# Substitutions in an antibody Fv designed against a cupin protein

The target was a cupin type-2 domain-containing protein from Pseudomonadota.

Target sequence: MPVYKADEMVPTPDSARPHIMMKQYGGELIKAGIVTYAQGDAPPPHVHPTDEQWIYLLEGRLATILGDELDIIGPGDMVYIPRGVPHGIRLLGDECRFFTCKSPAGSGALSEDYTPIPNLDEMIQKLDEAADGT

The site spanned strand and loop residues, chiefly Gln39, Glu59 to Arg61, Asp71 to Asp77, Leu92 to Glu95, and the C-terminal stretch from Ala131 to Thr134. It was largely acidic, with Arg61 supplying a positive charge.

Starting Fv: VH: QVQLVQSGAEVKKPGASVKVSCKASGYTFTSYKMHWVRQAPGQGLEWMGYINVGSGKTKYNEKFKGKATMTSDTSASTAYMELSSLRSDDTAVYYCARRDKTGLSFAYWGQGTTVTVSS VL: DIVMTQSPSTLSASVGDRVTITCKASQSIRYFLAWYQQKPGKAPKLLISDASKLQSGVPSRFSGSGSGTEFTLTISSLQPDDFATYFCQQEYRGPSTFGQGTKLEIK

In silico complex, binder last:
Amino acid sequence: MPVYKADEMVPTPDSARPHIMMKQYGGELIKAGIVTYAQGDAPPPHVHPTDEQWIYLLEGRLATILGDELDIIGPGDMVYIPRGVPHGIRLLGDECRFFTCKSPAGSGALSEDYTPIPNLDEMIQKLDEAADGT
Amino acid sequence: QVQLVQSGAEVKKPGASVKVSCKASGYTFTSYKMHWVRQAPGQGLEWMGYINVGSGKTKYNEKFKGKATMTSDTSASTAYMELSSLRSDDTAVYYCARRDKTGLSFAYWGQGTTVTVSS
Amino acid sequence: DIVMTQSPSTLSASVGDRVTITCKASQSIRYFLAWYQQKPGKAPKLLISDASKLQSGVPSRFSGSGSGTEFTLTISSLQPDDFATYFCQQEYRGPSTFGQGTKLEIK
Repeated sequence: MPVYKADEMVPTPDSARPHIMMKQYGGELIKAGIVTYAQGDAPPPHVHPTDEQWIYLLEGRLATILGDELDIIGPGDMVYIPRGVPHGIRLLGDECRFFTCKSPAGSGALSEDYTPIPNLDEMIQKLDEAADGT
Repeated sequence: QVQLVQSGAEVKKPGASVKVSCKASGYTFTSYKMHWVRQAPGQGLEWMGYINVGSGKTKYNEKFKGKATMTSDTSASTAYMELSSLRSDDTAVYYCARRDKTGLSFAYWGQGTTVTVSS
Repeated sequence: DIVMTQSPSTLSASVGDRVTITCKASQSIRYFLAWYQQKPGKAPKLLISDASKLQSGVPSRFSGSGSGTEFTLTISSLQPDDFATYFCQQEYRGPSTFGQGTKLEIK
């Protein structure tokens, strides 16, 4: 049974946003990984029609929006993203690193099950304003 | 070793402008925002804003919108802050500062540039 | 804007003393607080991040504590190098704001 040691896991860039590096692995029911999010364009706010997701922040800071609820999270904070909930993130500072898992496992890729949302600009503006001064 | 070296002290008359430079070394310049912080004589510190030197995008503390303009020259690894329409209450030390890689606290500071505005 | 208020404004102490500096936030900033040391004519130096995380190279006599709205910086046994001005800073909500400073003077 595999043990994924920190110095042996292989990071791969996200195809759309190469400043997002992922050490990702698929299981039977759950996919998981460690994400390093450096400066660059943020992923647009979206919804996961079939996946639920947990994020645990290891280093750095994120602004998060889940539905209408905006927050700023730091190391040790955990986020639960239910199916169908519109959400977005914004890097604060210059880099963050987090653990994440999603279910179901699907293809094993963390960057799947993305669906656009109609109020994208409003969510982006709220995230931008939260990041102001940080 | 990360190093931020600022331009020298400036003395200006009211109504003039001044451009302060901050030359960075010891890290990948385009990977970090450059922040500017001011300190009036005998006073505390005020965050003025930042430039994302990789994209050119800026954010300003509302207090300094219209007063400060932040730019950069990536080929010279140098950030700039210009203050316009100087008044005597713009007299301060101006610092450039960079955060640690994953923190929001300012781990690296320039030596400061004293700008004196006198009539 | 979140207002950061430090107390005392000035503190007189002797080498070897234990000193405590307090920082109050106008609203909860959770643990998103930093402490800086500044000597005359010099740039600030980061001592503590995230309320209690000591920066590399900072002597262990410095410690930070607190969460929410009230925070303390403690120097357990004051050394000559510690006479300086100390600032807190919140990093929870924009714009980032600093306390007005506490000047630590030799008695």

Binder residues are labelled VH or VL, and numbering is sequential along each chain. All structures and binding outcomes were computational predictions, not assay results. Each mutant was built on and compared with the best design so far, called the template.

## 1. VH Arg99 to Tyr and Lys101 to Arg

The model suggested that VH Arg99 to Tyr with VH Lys101 to Arg raised affinity. VH Tyr99 lay against target Gly93, whereas the arginine had hydrogen-bonded to the Thr134 backbone. VH Arg101 kept the lysine's contacts with target Glu95 and added a salt bridge to Glu59, as its broad guanidinium group allows. Some VL contacts with target Asp71 and Ile72 lapsed. Neither substitution was tested alone, and both entered the template.

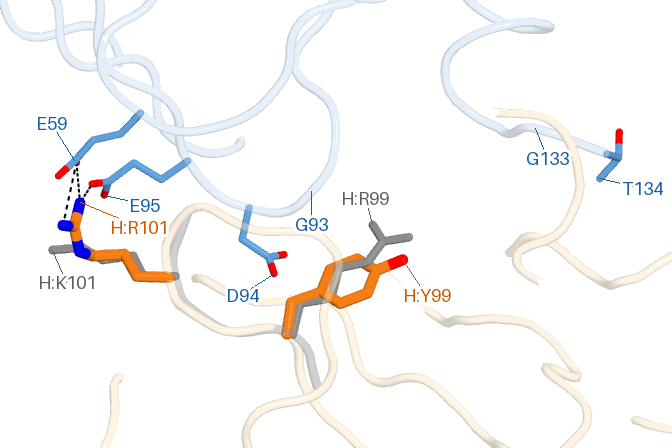
VH Arg99 to Tyr and Lys101 to Arg, with old side chains gray, new ones orange, and target residues including Glu59, Gly93, Glu95 and Thr134 blue. Here and below, any dashes link polar atoms that lie close in one sampled model; the description keeps to bonds found in a majority of the models.

## 2. VL Asp50 to Ser

Compared with the template, VL Asp50 to Ser produced equivalent predicted binding. The salt bridge to target Arg61 disappeared, while VL Tyr31 gained a hydrogen bond to the target Gly74 backbone. The bridge may have contributed little, or its loss may have been offset. The template was retained.

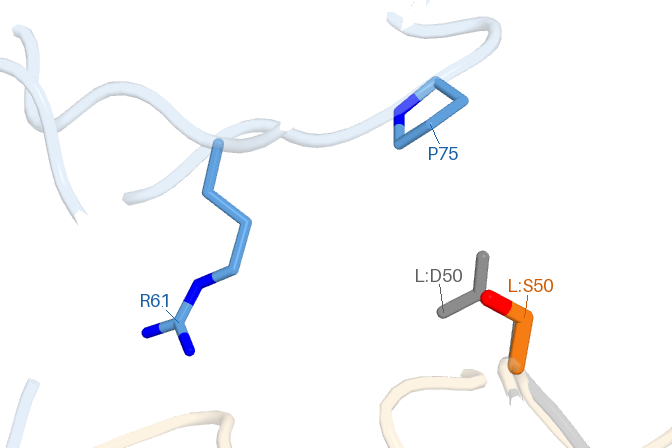
VL Asp50 to Ser, with target Arg61 and Pro75.

## 3. VL Glu91 to Asp and Gly94 to Ile

For the mutant combining VL Glu91 to Asp and Gly94 to Ile, modelled binding probably persisted unchanged. VL Asp91 formed a salt bridge with target Arg61, which the glutamate had only grazed. VL position 94 stayed peripheral, brushing target Ala131 instead of Gly133. At target Asp132, contacts from VH Tyr50 replaced those from VH Lys59. The pair was not adopted.

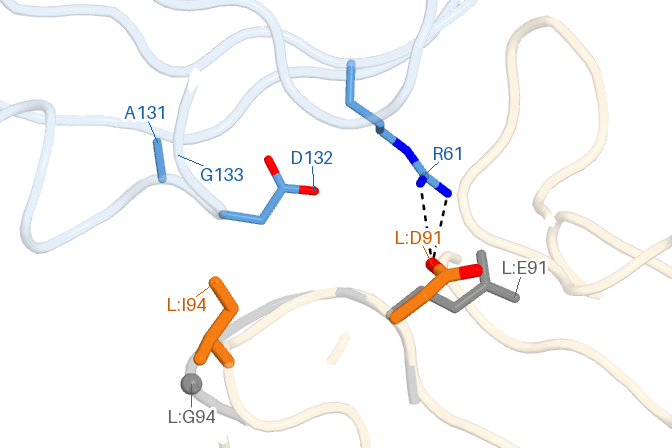
VL Glu91 to Asp and Gly94 to Ile, with target Arg61, Ala131, Asp132 and Gly133.

## 4. VH Gly103 to Glu and VL Glu91 to Trp

The model suggested that VH Gly103 to Glu with VL Glu91 to Trp left affinity lower than before. VL Trp91 rested against target Arg61 more fully than the glutamate had, and VH position 103 still made no lasting contact. The contacts did not explain the loss, although replacing a flexible glycine may have strained CDR-H3. Both substitutions were dropped.

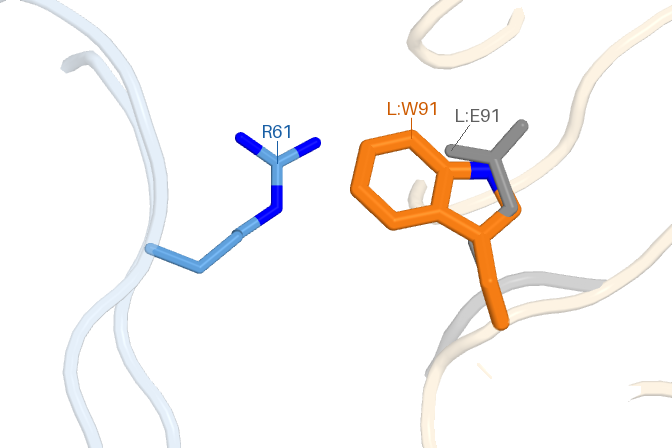
VL Glu91 to Trp, with target Arg61.

## 5. VH Tyr99 to Ile and VL Phe32 to Ser

Relative to the template, VH Tyr99 to Ile with VL Phe32 to Ser produced much looser predicted binding. VH Tyr99 had covered target Gly93, and VL Phe32 had covered target Arg61 and Gly74. The mutant could not be placed reliably and was discarded. Flat rings fit well over the backbone exposed at glycines, so losing either ring could have contributed.

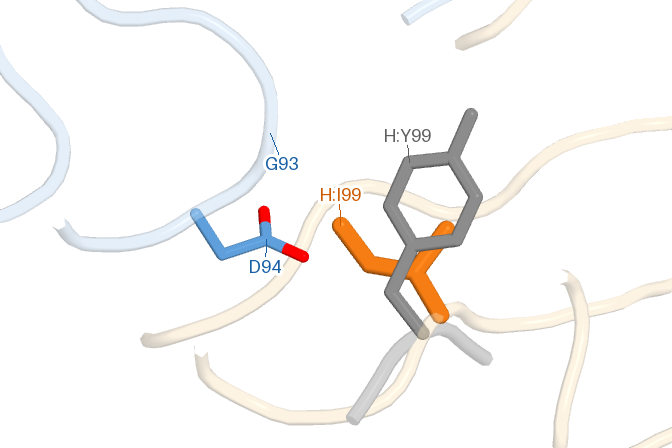
VH Tyr99 to Ile, with target Gly93 and Asp94.

## 6. VL Phe32 to Val

For the VL Phe32 to Val mutant, modelled binding probably deteriorated. Valine lost the ring's contact with target Gly74 and scarcely reached Arg61, while VL Tyr31 lost its hydrogen bond to target Pro75. New VH contacts with target Gln39, Gly133 and Thr134 did not compensate. A short, branched side chain apparently could not span this surface, and phenylalanine was kept.

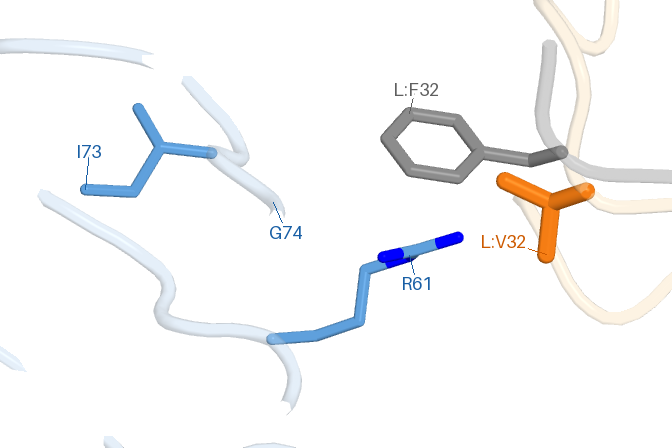
VL Phe32 to Val, with target Arg61, Ile73 and Gly74.

## 7. VH Gly103 to Phe and VL Pro95 to Val

The model suggested that VH Gly103 to Phe with VL Pro95 to Val left affinity far lower. The glycine had made no stable contact, and the proline had only skimmed target Gly133, yet no dependable complex emerged without them. Glycine permits unusual backbone angles and proline restricts them, so either may have shaped its loop. The template stood.

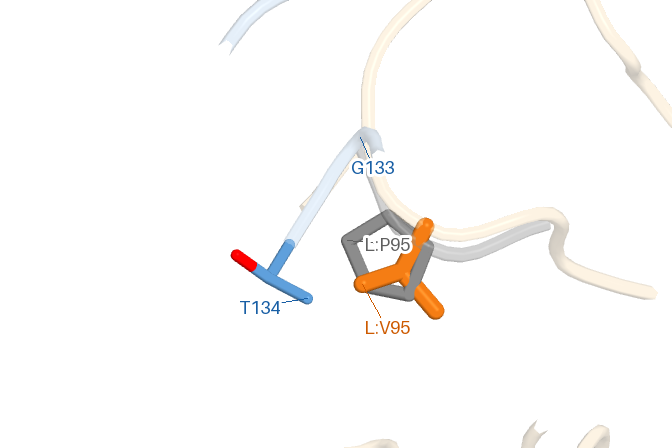
VL Pro95 to Val, with the mutant overlaid on the template's pose beside target Gly133 and Thr134.

## 8. VL Glu91 to Asp

Compared with the template, VL Glu91 to Asp alone produced tighter predicted binding. A glancing contact with target Arg61 again became a salt bridge, suggesting that the shorter side chain positioned its carboxylate better. VL Arg30 regained a hydrogen bond to the target Ile72 backbone, while VH Lys59 released target Asp132. In mutant 3, VL Gly94 to Ile had presumably cancelled the benefit. This mutant became the template.

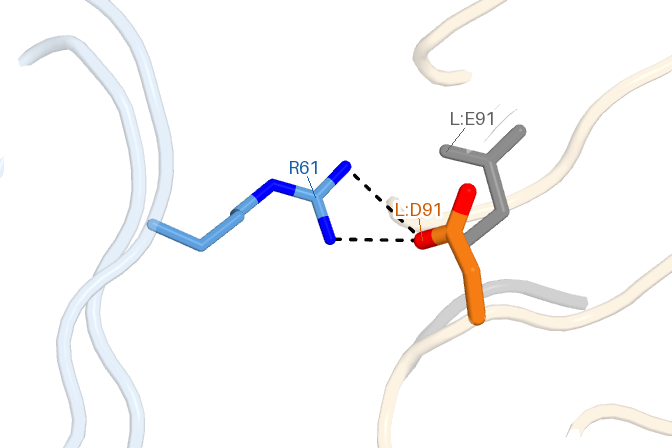
VL Glu91 to Asp, with target Arg61.

## 9. VH Lys33 to His

For the VH Lys33 to His mutant, modelled binding probably deteriorated sharply. Lysine had hydrogen-bonded to the backbones of target Gly93 and Thr134 and, through its own backbone, to Asp94. The mutant yielded no trustworthy binding geometry. Shorter and mostly uncharged, histidine likely could not reproduce the lysine's reach into this acidic region. Lysine was retained.

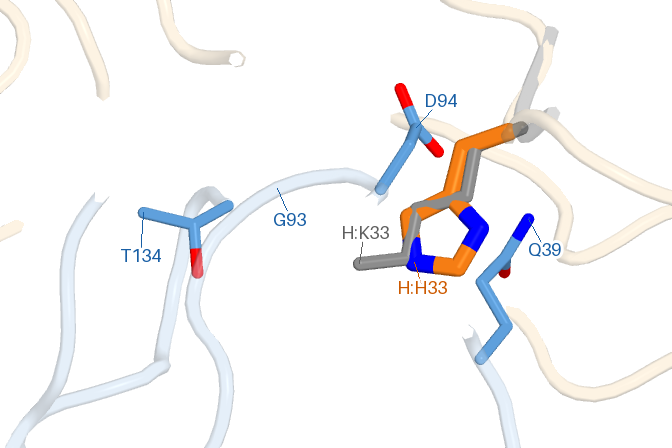
VH Lys33 to His, with the mutant overlaid on the template's pose beside target Gln39, Gly93, Asp94 and Thr134.

## 10. VH Asp100 to Glu and VL Tyr31 to Lys

The model suggested that VH Asp100 to Glu with VL Tyr31 to Lys left affinity higher than before. VH position 100 still only grazed target Asp94, and VL Lys31 gave up the tyrosine's hydrogen bond to target Pro75. Elsewhere, VH Thr102 gained a hydrogen bond to target Glu59, and VH Lys59 met target Asp132 again. The benefit may have been indirect, or reflected added positive charge near an acidic surface. Both substitutions entered the template.

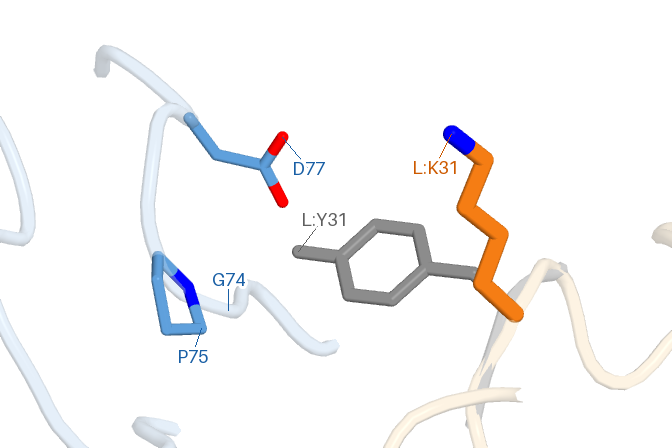
VL Tyr31 to Lys, with target Gly74, Pro75 and Asp77.

## 11. VH Lys57 to Arg and VL Asp50 to Ile

Against the template, VH Lys57 to Arg with VL Asp50 to Ile produced far looser predicted binding. Previously unengaged, VH position 57 formed a salt bridge with target Asp132, while VL position 50 exchanged its bridge to target Arg61 for contact with Pro75. VH Lys33 and Tyr99 both lost hold of target Gly93, and VH Thr102 lost its hydrogen bond to target Glu59. This disturbance plausibly outweighed the gains, and neither substitution was kept.

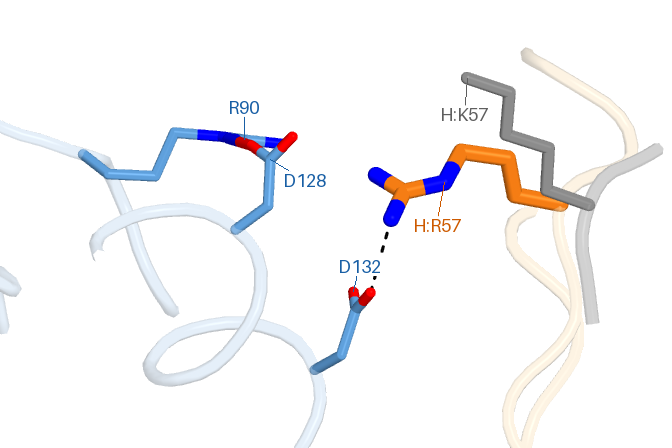
VH Lys57 to Arg, with the template overlaid on the mutant's pose beside target Arg90, Asp128 and Asp132.

## 12. VL Tyr92 to Pro and Ser96 to Tyr

For the mutant carrying VL Tyr92 to Pro and Ser96 to Tyr, modelled binding probably deteriorated. Packing against target Ile72 dwindled at VL position 92 and vanished at VL Arg93, while VL Tyr96 lost the serine's faint contact with target Gly133. VL Asp91 also lost a backbone hydrogen bond to target Arg61, consistent with a distorted CDR-L3. The template was unchanged.

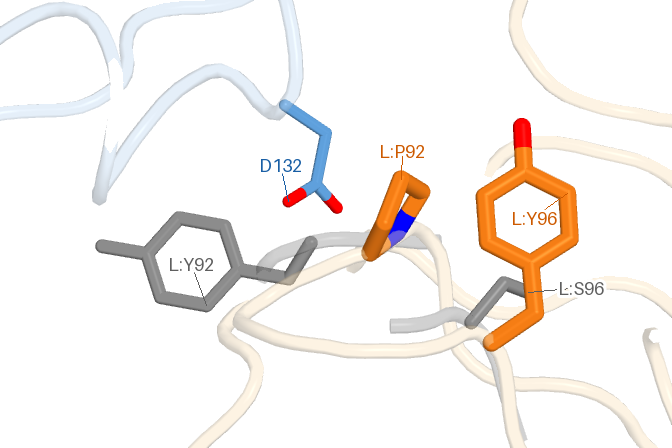
VL Tyr92 to Pro and Ser96 to Tyr, with the template overlaid on the mutant's pose beside target Asp132.

## 13. VH Tyr32 to Arg and VL Asp50 to Asn

The model suggested that VH Tyr32 to Arg with VL Asp50 to Asn left affinity about where it was. VH Arg32 preserved contact with target Asp94 and added a salt bridge to Glu95, whereas neutral VL Asn50 lost the bridge to target Arg61. The effects may have balanced, or each may have been small. Neither substitution was carried forward.

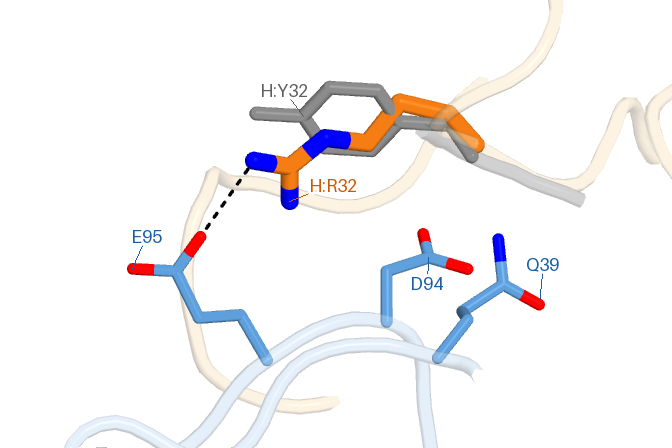
VH Tyr32 to Arg, with target Gln39, Asp94 and Glu95.

## 14. VH Glu100 to Asp and VL Arg93 to Asn

Compared with the template, VH Glu100 to Asp with VL Arg93 to Asn produced looser predicted binding. The positions kept their respective contacts with target Asp94 and Ile72, offering no direct explanation. The hydrogen bond from VH Thr102 to target Glu59, acquired in mutant 10, disappeared, but its role was uncertain. The pair was set aside.

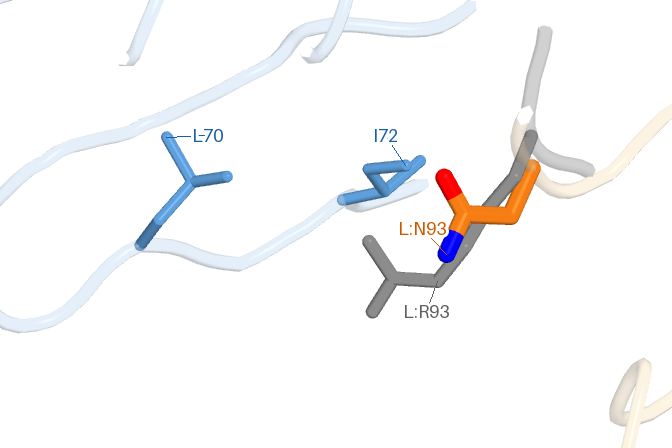
VL Arg93 to Asn, with target Leu70 and Ile72.

## 15. VL Phe32 to Tyr

For the VL Phe32 to Tyr mutant, modelled binding probably stayed the same. Tyrosine still covered target Arg61, though no longer Gly74; alongside the valine result, this suggested that a ring against Arg61 mattered most. The hydrogen bond from VH Thr102 to target Glu59 was lost again, so it appeared not to be essential. Phenylalanine remained in the template.

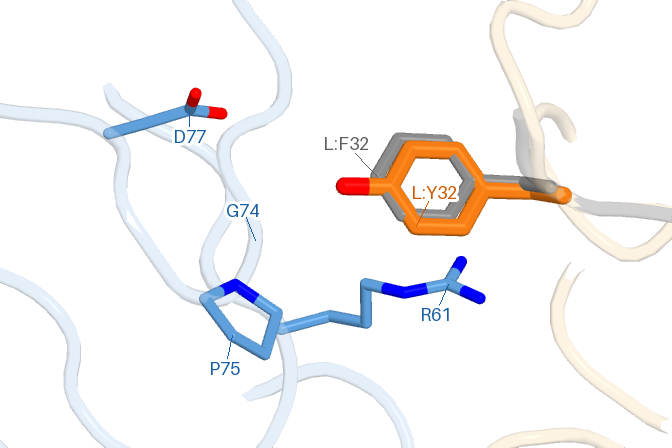
VL Phe32 to Tyr, with target Arg61, Gly74, Pro75 and Asp77.

## The final design and the target's preferences

Mutant 10 was the best design, with predicted binding far stronger than at the start. It carried VH Arg99 to Tyr, Asp100 to Glu and Lys101 to Arg, plus VL Tyr31 to Lys and Glu91 to Asp.

Final Fv: VH: QVQLVQSGAEVKKPGASVKVSCKASGYTFTSYKMHWVRQAPGQGLEWMGYINVGSGKTKYNEKFKGKATMTSDTSASTAYMELSSLRSDDTAVYYCARYERTGLSFAYWGQGTTVTVSS VL: DIVMTQSPSTLSASVGDRVTITCKASQSIRKFLAWYQQKPGKAPKLLISDASKLQSGVPSRFSGSGSGTEFTLTISSLQPDDFATYFCQQDYRGPSTFGQGTKLEIK

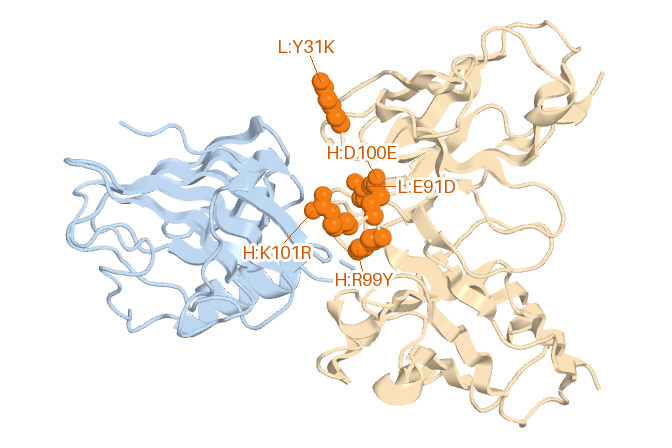
The final complex, with the target pale blue, the binder pale orange and side chains differing from the start as orange spheres.

Around target Arg61, the predictions favored an aromatic ring at VL 32 and a short carboxylate at VL 91, while VL 50 tolerated small polar residues. At target Gly93, they favored lysine at VH 33. Evidence from paired substitutions supported tyrosine at VH 99, arginine at VH 101 between target Glu59 and Glu95, and VH Glu100 together with VL Lys31. VH Thr102, VH Leu104 and VL Arg30 also carried the interface but were never varied.

The predictions argued against histidine at VH 33 and a small side chain at VL 32. Less certainly, because these changes came in pairs, they disfavored isoleucine at VL 50, disruption of the VL Tyr92 and Arg93 packing against target Ile72, and replacement of the likely loop-shaping residues VH Gly103 and VL Pro95.